Client: The target is a transporter-associated domain-containing protein from Verrucomicrobiota: MDNIMAELVGDIHDEFDEEEETDFLRINQEEFVVEGGLSLNELSDHEPAIDLESGEVSTIGGYIVQQLGHLPDPGEKIEVEGFEAIVTSTDGRRIEQLRFVKLPEEVQEDHEVEAS

The starting antibody Fv, numbered sequentially along each chain, is: VH: EVQLQQSGPELVQPGASVKISCKTSGYDAEVHDKHWVKQSHGKSLEWIGGIKDKEGEASYKQSFKDKATLTVDKSSSTAYMELNSLTSEDSAVYYCATLFFGYWGQGTLVTVSA VL: DILLTQSPAILSVSPGERVSFSCRASQSIKNDIHWFQQRINGSPRLLIEYRTHIASGIPSRFSGSGSGTDFTLTINSVESEDIADYYCQQLSPGLVTFGSGTKLEIK

Predicted structure:
Amino acid sequence: MDNIMAELVGDIHDEFDEEEETDFLRINQEEFVVEGGLSLNELSDHEPAIDLESGEVSTIGGYIVQQLGHLPDPGEKIEVEGFEAIVTSTDGRRIEQLRFVKLPEEVQEDHEVEAS
Amino acid sequence: EVQLQQSGPELVQPGASVKISCKTSGYDAEVHDKHWVKQSHGKSLEWIGGIKDKEGEASYKQSFKDKATLTVDKSSSTAYMELNSLTSEDSAVYYCATLFFGYWGQGTLVTVSA
Amino acid sequence: DILLTQSPAILSVSPGERVSFSCRASQSIKNDIHWFQQRINGSPRLLIEYRTHIASGIPSRFSGSGSGTDFTLTINSVESEDIADYYCQQLSPGLVTFGSGTKLEIK
């Protein structure tokens, strides 16, 4: 069990926590960028197709490290609930930023097709 | 769907300054970092600097630190680059880009006479 | 600063051929190599990011490979719309570097 996740403080609250500086940035219907410190609950609020739980981690960055088993380099990727999560930035101790890209759906497999 | 629209071409005198705009639209791309790139005619692409829309903090390639000033206006989703003390070597097309260079503006031609 | 050197400066091929573009870095790089296409009078277009990941909307005939200091962009079967200049890029915090470029011509 790697304890990097325990050292990643999931939530940073500052006195400037306004809605304008979000840890979730939607690029288009299929892509979005998240800060590694975004909580799993906040991620599911923004993208309901992703509903992740972990007893040991509270952030998406921590979750990805847990799934990979190591701190990734930028460019490493993993499939998460129908998305490809791509690590775009780290600070040498934690994932700073990820990009999620919706994977192509199987024909009629489920109705999560981005007919938005 | 994400789009970056740059201001039009500029014809300027040596020694003058020019300010190029880059307006972003489409989802949350408006608040992502913006980068600026120079391309002289027939030459490679050259990174000038980048600016974080949220914090307004800019970083520059060393050779452009005294040439370019990057700013953002969050209320209009517009990034700006000002080039000062223009010479003929500053004649180029200037691009803005965002989202890890995944989206680019159409380019702004700057021509410095003489 | 990291220098990216692309060779050759010009590639001339026939439609349907496989072509490879070379990018050599002055220092060893892991995944922070990216590739762009620029058609005449157009803006650069991201093709490959992080060495091997094909960007959204890019045809599967494009691929990236390489390691260390030597990186390659490959077009498996060249089409006429691939006439363009191709650039590699190194992207690191606070420093972005583009390669010298390779022009692709179709006979």
């Amino acid at each position: 069990m790697d304890n990097i996740m325990a050292e990643l403080v999931g939530d940073i609250h500052d006195e400037f926590d306004e809605e304008e500086e979000t840890d979730f940035l939607r690029i288009n219907q299929e892509e979005f960028v998240v800060e590694g410190g975004l909580s799993l609950n906040e991620l599911s609020d923004h993208e309901p197709a992703i509903d992740l739980e972990s007893g040991e981690v509270s952030t998406i960055g921590g979750y990805i490290v847990q799934q990979l088993g190591h701190l990734p380099d930028p460019g490493e990727k993993i499939e998460v609930e129908g998305f490809e999560a791509i690590v775009t930035s780290t600070d040498g101790r934690r994932i700073e930023q990820l990009r999620f890209v919706k994977l192509p759906e199987e024909v009629q497999e489920d109705h999560e097709v981005e007919a938005s | 769907e994400v789009q970056l629209q740059q201001s039009g071409p500029e014809l300027v005198q040596p020694g003058a300054s020019v300010k190029i705009s880059c307006k972003t639209s489409g989802y949350d791309a408006e608040v992502h970092d913006k980068h600026w790139v120079k391309q002289s005619h027939g030459k490679s692409l050259e990174w000038i600097g980048g600016i974080k829309d949220k914090e307004g903090e800019a970083s520059y390639k060393q050779s452009f630190k005294d040439k370019a000033t990057l700013t953002v206006d969050k209320s209009s989703s517009t990034a700006y680059m000002e080039l000062n003390s223009l010479t003929s070597e500053d004649s180029a097309v200037y691009y803005c880009a965002t989202l890890f260079f995944g989206y680019w503006g159409q380019g702004t031609l700057v021509t410095v006479s003489a | 600063d990291i220098l990216l050197t692309q060779s050759p400066a010009i590639l001339s091929v026939s439609p349907g051929e496989r072509v490879s573009f070379s990018c050599r870095a002055s220092q060893s790089i892991k995944n922070d190599i990216h590739w762009f296409q620029q058609r005449i009078n157009g803006s650069p277009r991201l093709l490959i990011e992080y060495r091997t990941h094909i960007a959204s909307g890019i045809p599967s005939r494009f691929s990236g490979s390489g390691s260390g200091t030597d990186f390659t962009l490959t077009i498996n079967s060249v089409e006429s719309e691939d006439i363009a200049d191709y650039y590699c890029q190194q992207l690191s915090p606070g420093l972005v570097t583009f390669g010298s470029g390779t022009k692709l011509e179709i006979k």

Consultant: All structures and binding effects here are computed rather than measured.

Client: What happens with H:L99→F and L:N31→L? H: and L: mark the heavy and light chains, and target residues have no prefix.

Consultant: H:L99 in CDR-H3 rests against I27, and L:N31 in CDR-L1 hydrogen-bonds to the P74 backbone. The pair is predicted to be very harmful, leaving no reliable binding pose. Leucine's side chain cannot make that bond, and phenylalanine may crowd I27.

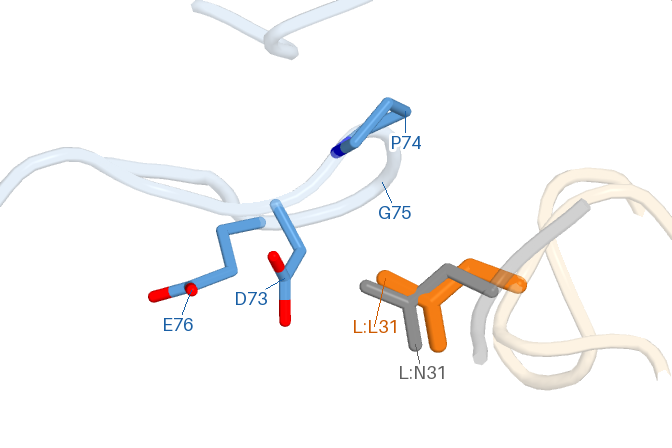
L:N31→L near D73, P74 and G75, with the old side chain gray, the new one orange and target residues blue. Each close-up shows one of several predicted models, with close polar atoms joined by dashes; some don't hold up in repeat predictions, and the text doesn't count them.

Client: And H:L99→R with L:E49→D?

Consultant: H:L99 touches I27, while framework residue L:E49 forms a salt bridge with R99. Predicted affinity is far lower, and the placement is uncertain. Arginine brings charge to a hydrophobic contact, and the shorter aspartate may not reach R99.

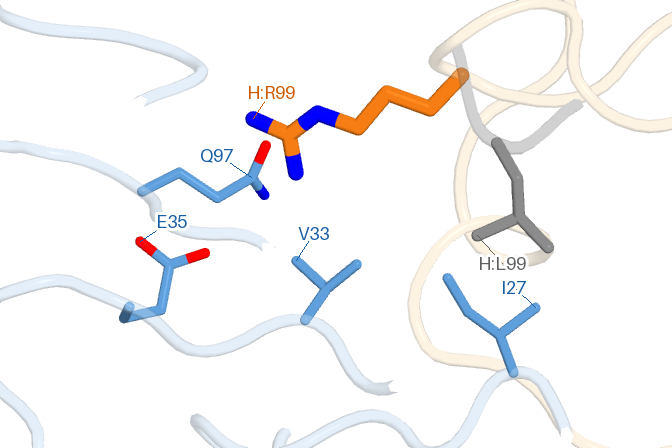
H:L99→R near I27, V33 and E35, overlaid on the working design's pose.

Client: What about H:Y27→I and L:K30→N?

Consultant: H:Y27 in CDR-H1 lies along R26, I27 and N28, and L:K30 pairs with the acidic D73. This mutant is predicted to be strongly harmful. No dependable pose emerges, perhaps because it gives up both a broad ring and a salt bridge.

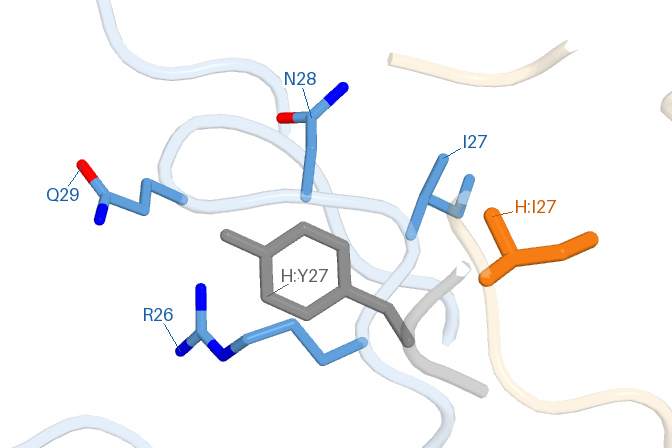
H:Y27→I beside R26, I27 and N28.

Client: Suppose we make H:Y27→R and L:N31→R?

Consultant: These replace the ring against R26 to N28 and the amide bonded to P74. Predicted affinity is much lower, with no settled pose. One arginine could be repelled by R26, and the other may be too long for the backbone bond.

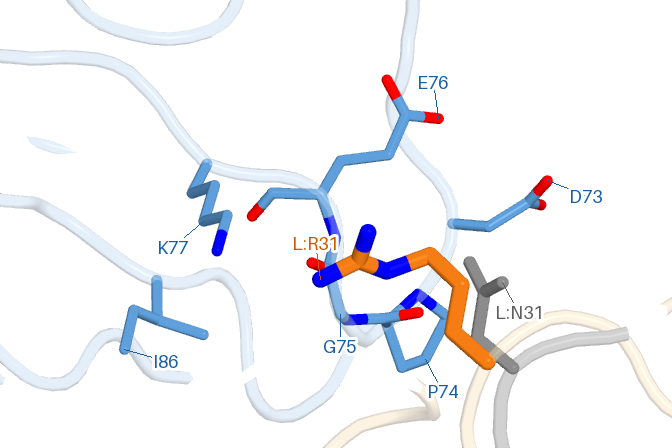
L:N31→R near D73, P74 and E76, overlaid on the working design's pose.

Client: How about H:D28→K with H:Y103→V?

Consultant: H:D28 contacts L25 and R26, hydrogen-bonding to the R26 backbone through both its main chain and its side chain. H:Y103 in CDR-H3 leans on I27. The combination is predicted to be very harmful, and docking is uncertain. Lysine cannot accept a hydrogen bond as aspartate does, and valine may fall short of I27.

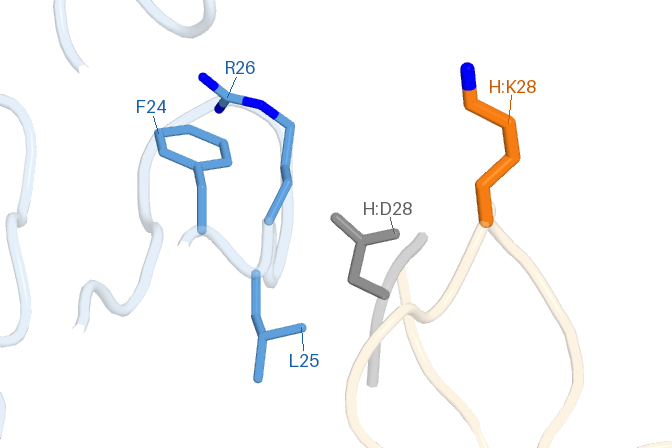
H:D28→K beside F24, L25 and R26, overlaid on the working design's pose.

Client: What of H:D28→S and L:N31→P?

Consultant: Both original residues bond to target backbone, at R26 and P74 respectively. Predicted affinity ends up far lower, without a trustworthy pose. Serine has less reach than aspartate, while proline donates no hydrogen bond and may distort the loop.

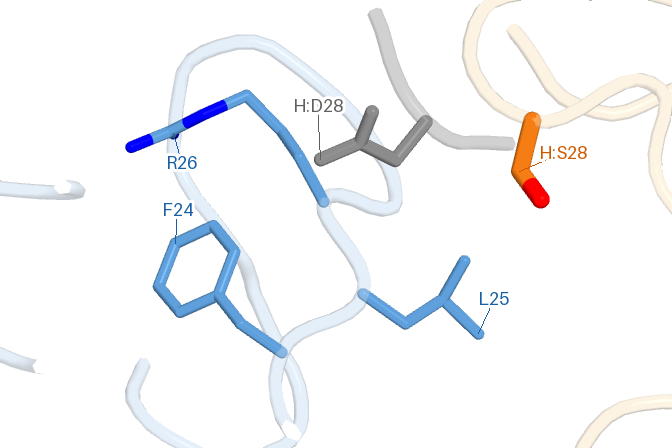
H:D28→S beside F24, L25 and R26.

Client: And L:E49→N with L:Y50→Q?

Consultant: L:E49 pairs with R99. L:Y50 in CDR-L2 covers P74, G75, I86 and T88, and bonds to the T88 backbone. Together the mutations are predicted to be severely harmful. The model finds no convincing pose, plausibly because a charge pair and an aromatic surface disappear at once.

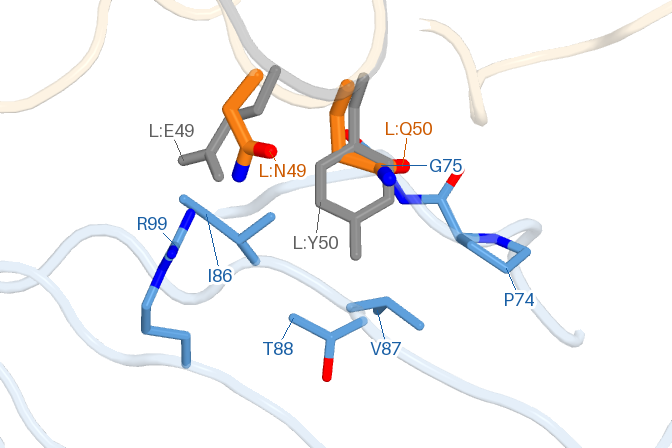
L:Y50→Q and L:E49→N near P74, I86, T88 and R99, overlaid on the working design's pose.

Client: What do H:D28→N and L:Y50→W do?

Consultant: The aspartate grips the R26 backbone, and the tyrosine spans P74, G75, I86 and T88. Predicted affinity is lower. H:N28 keeps only L25, and L:W50 loses I86 and the T88 hydrogen bond. H:F100 also leaves V33. Even similar side chains seem unable to preserve the backbone bonds, though either mutation could be responsible.

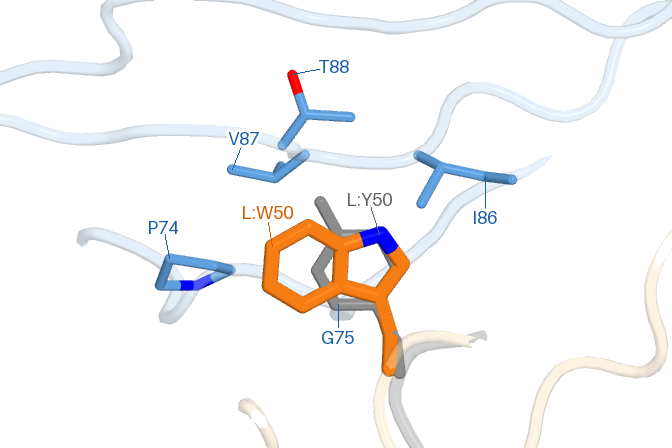
L:Y50→W near P74, G75, I86 and T88.

Client: How does H:D28→L with L:D32→N fare?

Consultant: H:D28 bonds to R26, whereas L:D32 in CDR-L1 only grazes P74. This is predicted to be very harmful, with no reliable pose. Leucine's lack of a hydrogen-bond acceptor is a plausible cause, but losing the charge at L:32 may also matter.

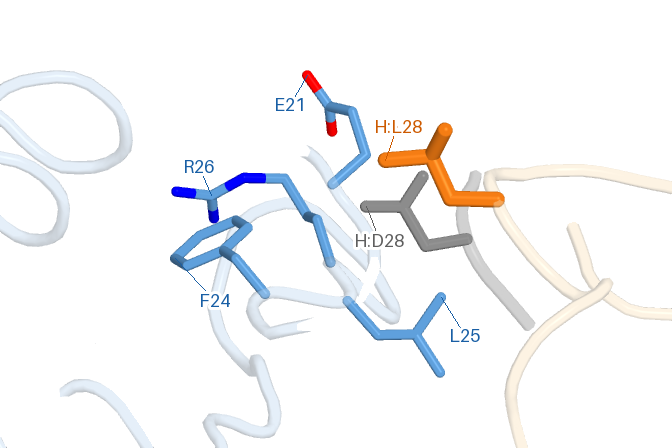
H:D28→L near F24, L25 and R26.

Client: What about L:D32→E and L:H53→R?

Consultant: L:D32 skims P74, and L:H53 in CDR-L2 touches I86 and hydrogen-bonds to K77. Predicted affinity is much higher, so this becomes the working design. L:E32 now rests on P74. L:R53 keeps I86 and trades the K77 bond for a salt bridge with E84, while H:F100 gains contact with R99. The longer side chains appear to reach new partners, outweighing the like charge of R99 near L:R53, although their separate contributions are unknown.

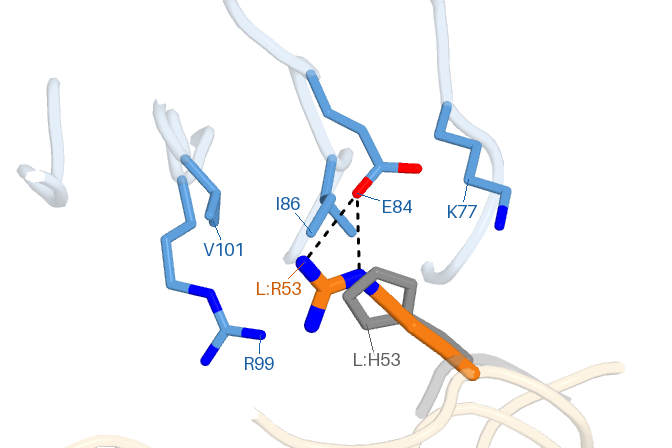
L:H53→R among K77, E84, I86 and R99.

Client: From there, what about H:G26→Y and H:F100→I?

Consultant: H:G26 in CDR-H1 has no stable target contact, and H:F100 in CDR-H3 covers V33, T88 and R99. The mutant is predicted to be harmful. H:Y26 merely brushes L25, and H:I100 retains only T88. L:S56 gains a bond to E31, but H:D28 loses L25 and its R26 bonds. Isoleucine probably covers too little, and replacing glycine may reshape CDR-H1.

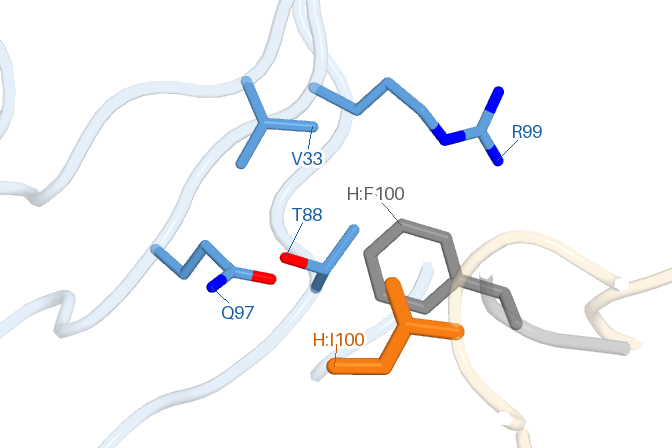
H:F100→I near V33, T88 and R99.

Client: And H:Y27→F with H:F100→R?

Consultant: H:Y27 lines R26 to N28, and H:F100 sits on V33, T88 and R99. Predicted affinity is far lower, and no pose is credible. Arginine beside V33 and the positive R99 looks unfavorable, though the missing tyrosine hydroxyl could contribute.

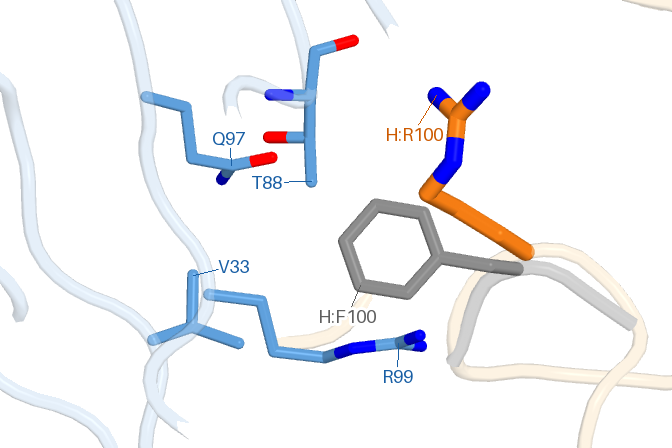
H:F100→R near V33, T88 and R99, overlaid on the working design's pose.

Client: What happens with L:N31→L and L:A55→V?

Consultant: L:N31 bonds to P74, while L:A55 in CDR-L2 makes no consistent contact. They are predicted to be very harmful. The binder shifts, leaving L:L31 faintly touching L25 and R26, and L:V55 still without a partner. H:Y27 loses I27 and N28, and H:D28 loses L25. This suggests that the P74 bond helps orient the Fv.

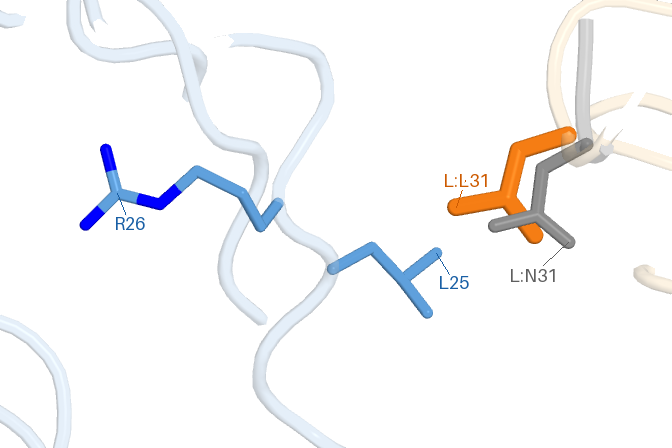
L:N31→L near L25 and R26, with the working design overlaid on the mutant's pose.

Client: How about L:N31→S and L:Y50→L?

Consultant: Both original residues meet P74, and the tyrosine also covers G75 and I86. Much lower affinity is predicted, with no well-defined pose. Serine may be too short for the backbone bond, and leucine too small to replace the ring.

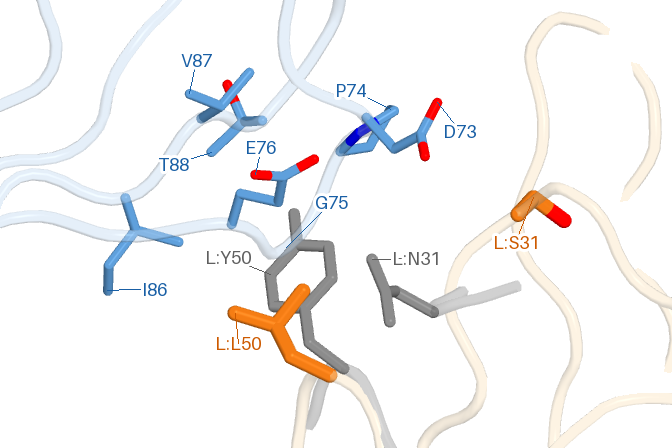
L:Y50→L and L:N31→S near P74, G75 and I86, overlaid on the working design's pose.

Client: And L:Y50→L with H:Y103→N?

Consultant: L:Y50 lies over P74, G75 and I86, and H:Y103 meets I27. This pairing is predicted to be strongly harmful. L:L50 loses I86, H:N103 has no lasting contact, and the binder moves. H:V31 picks up I27 and L:N31 settles against P74, but H:Y27 loses R26 and I27, and H:D28 loses L25. The two rings may help hold the binder in position.

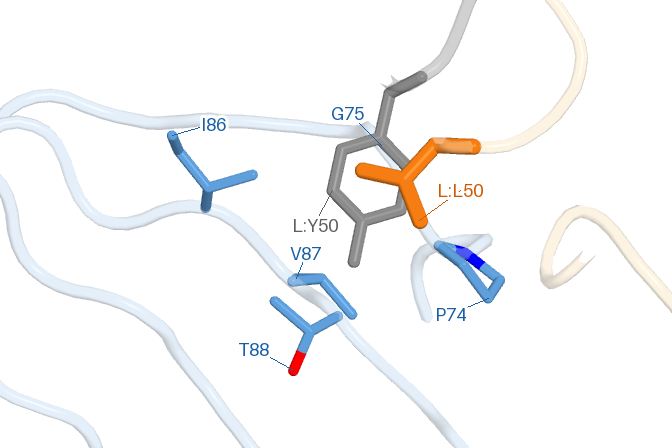
L:Y50→L near P74, G75 and I86.

Client: What about H:V31→F and H:D53→R?

Consultant: H:V31 in CDR-H1 touches L25, and H:D53 in CDR-H2 has no regular partner. The mutant is predicted to be helpful and becomes the working design. H:F31 stays on L25, and H:Y27 gains Q29. The larger ring may cover L25 better. H:R53 makes no stable contact but could favor this acidic target from a distance, so neither mutation alone gets the credit.

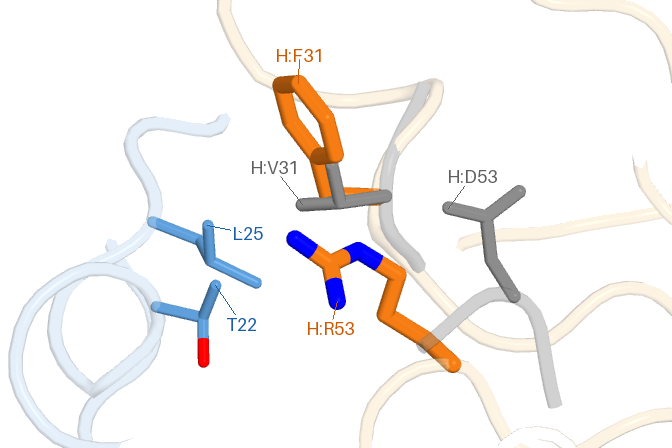
H:V31→F and H:D53→R, shown with T22 and L25.

Client: What do H:Y27→E and L:N31→Y give?

Consultant: H:Y27 now spans R26 to Q29, and L:N31 bonds to the P74 backbone. Predicted affinity is much lower. H:E27 only just reaches R26. L:Y31 rests on P74 without the bond, while L:E32 and L:Y50 both lose P74. Glutamate probably cannot match the ring's coverage, and the new tyrosine may displace its neighbors.

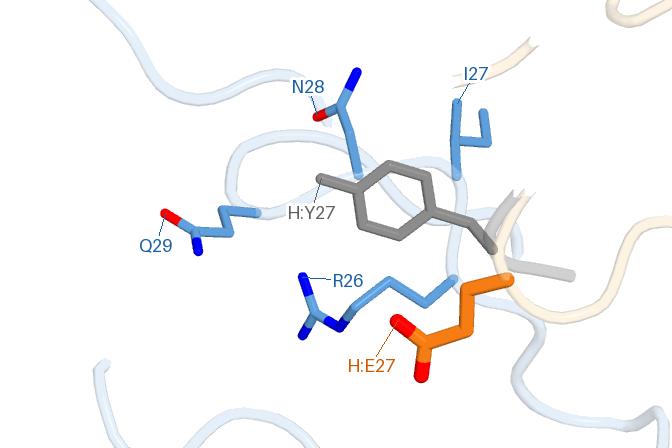
H:Y27→E beside R26, I27, N28 and Q29.

Client: Which design is best overall?

Consultant: The one carrying H:V31→F, H:D53→R, L:D32→E and L:H53→R. Its modelled interface is confident, and its predicted affinity is much higher than at the start: VH: EVQLQQSGPELVQPGASVKISCKTSGYDAEFHDKHWVKQSHGKSLEWIGGIKRKEGEASYKQSFKDKATLTVDKSSSTAYMELNSLTSEDSAVYYCATLFFGYWGQGTLVTVSA VL: DILLTQSPAILSVSPGERVSFSCRASQSIKNEIHWFQQRINGSPRLLIEYRTRIASGIPSRFSGSGSGTDFTLTINSVESEDIADYYCQQLSPGLVTFGSGTKLEIK

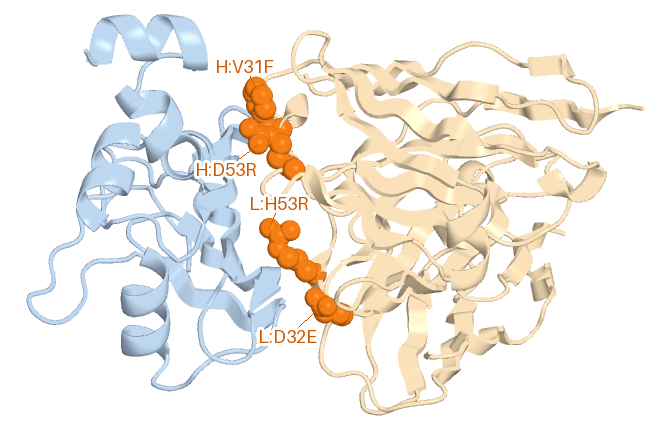
The whole final complex, with the target pale blue, the binder pale orange and side chains that differ from the start as orange spheres.

Client: So what does this target want from a binder?

Consultant: Along L25 to Q29, the predictions favor an aromatic ring at H:27, aspartate at H:28 for the R26 backbone, and hydrophobic cover from H:F31, H:L99 and probably H:Y103. Over V33, T88 and R99, they favor phenylalanine at H:100.

Around P74, they favor L:N31 for the backbone bond, L:E32 alongside, and the L:Y50 ring extending to I86. Opposite charges complete the interface: L:K30 with D73, L:E49 with R99, and L:R53 with E84.

Every mutant changes two positions, so these preferences are inferences. The predictions argue against removing backbone hydrogen bonds, shrinking the aromatic rings, weakening salt bridges or putting charge on hydrophobic contacts. They favor keeping those anchors and lengthening nearby side chains that have room to reach more of the target.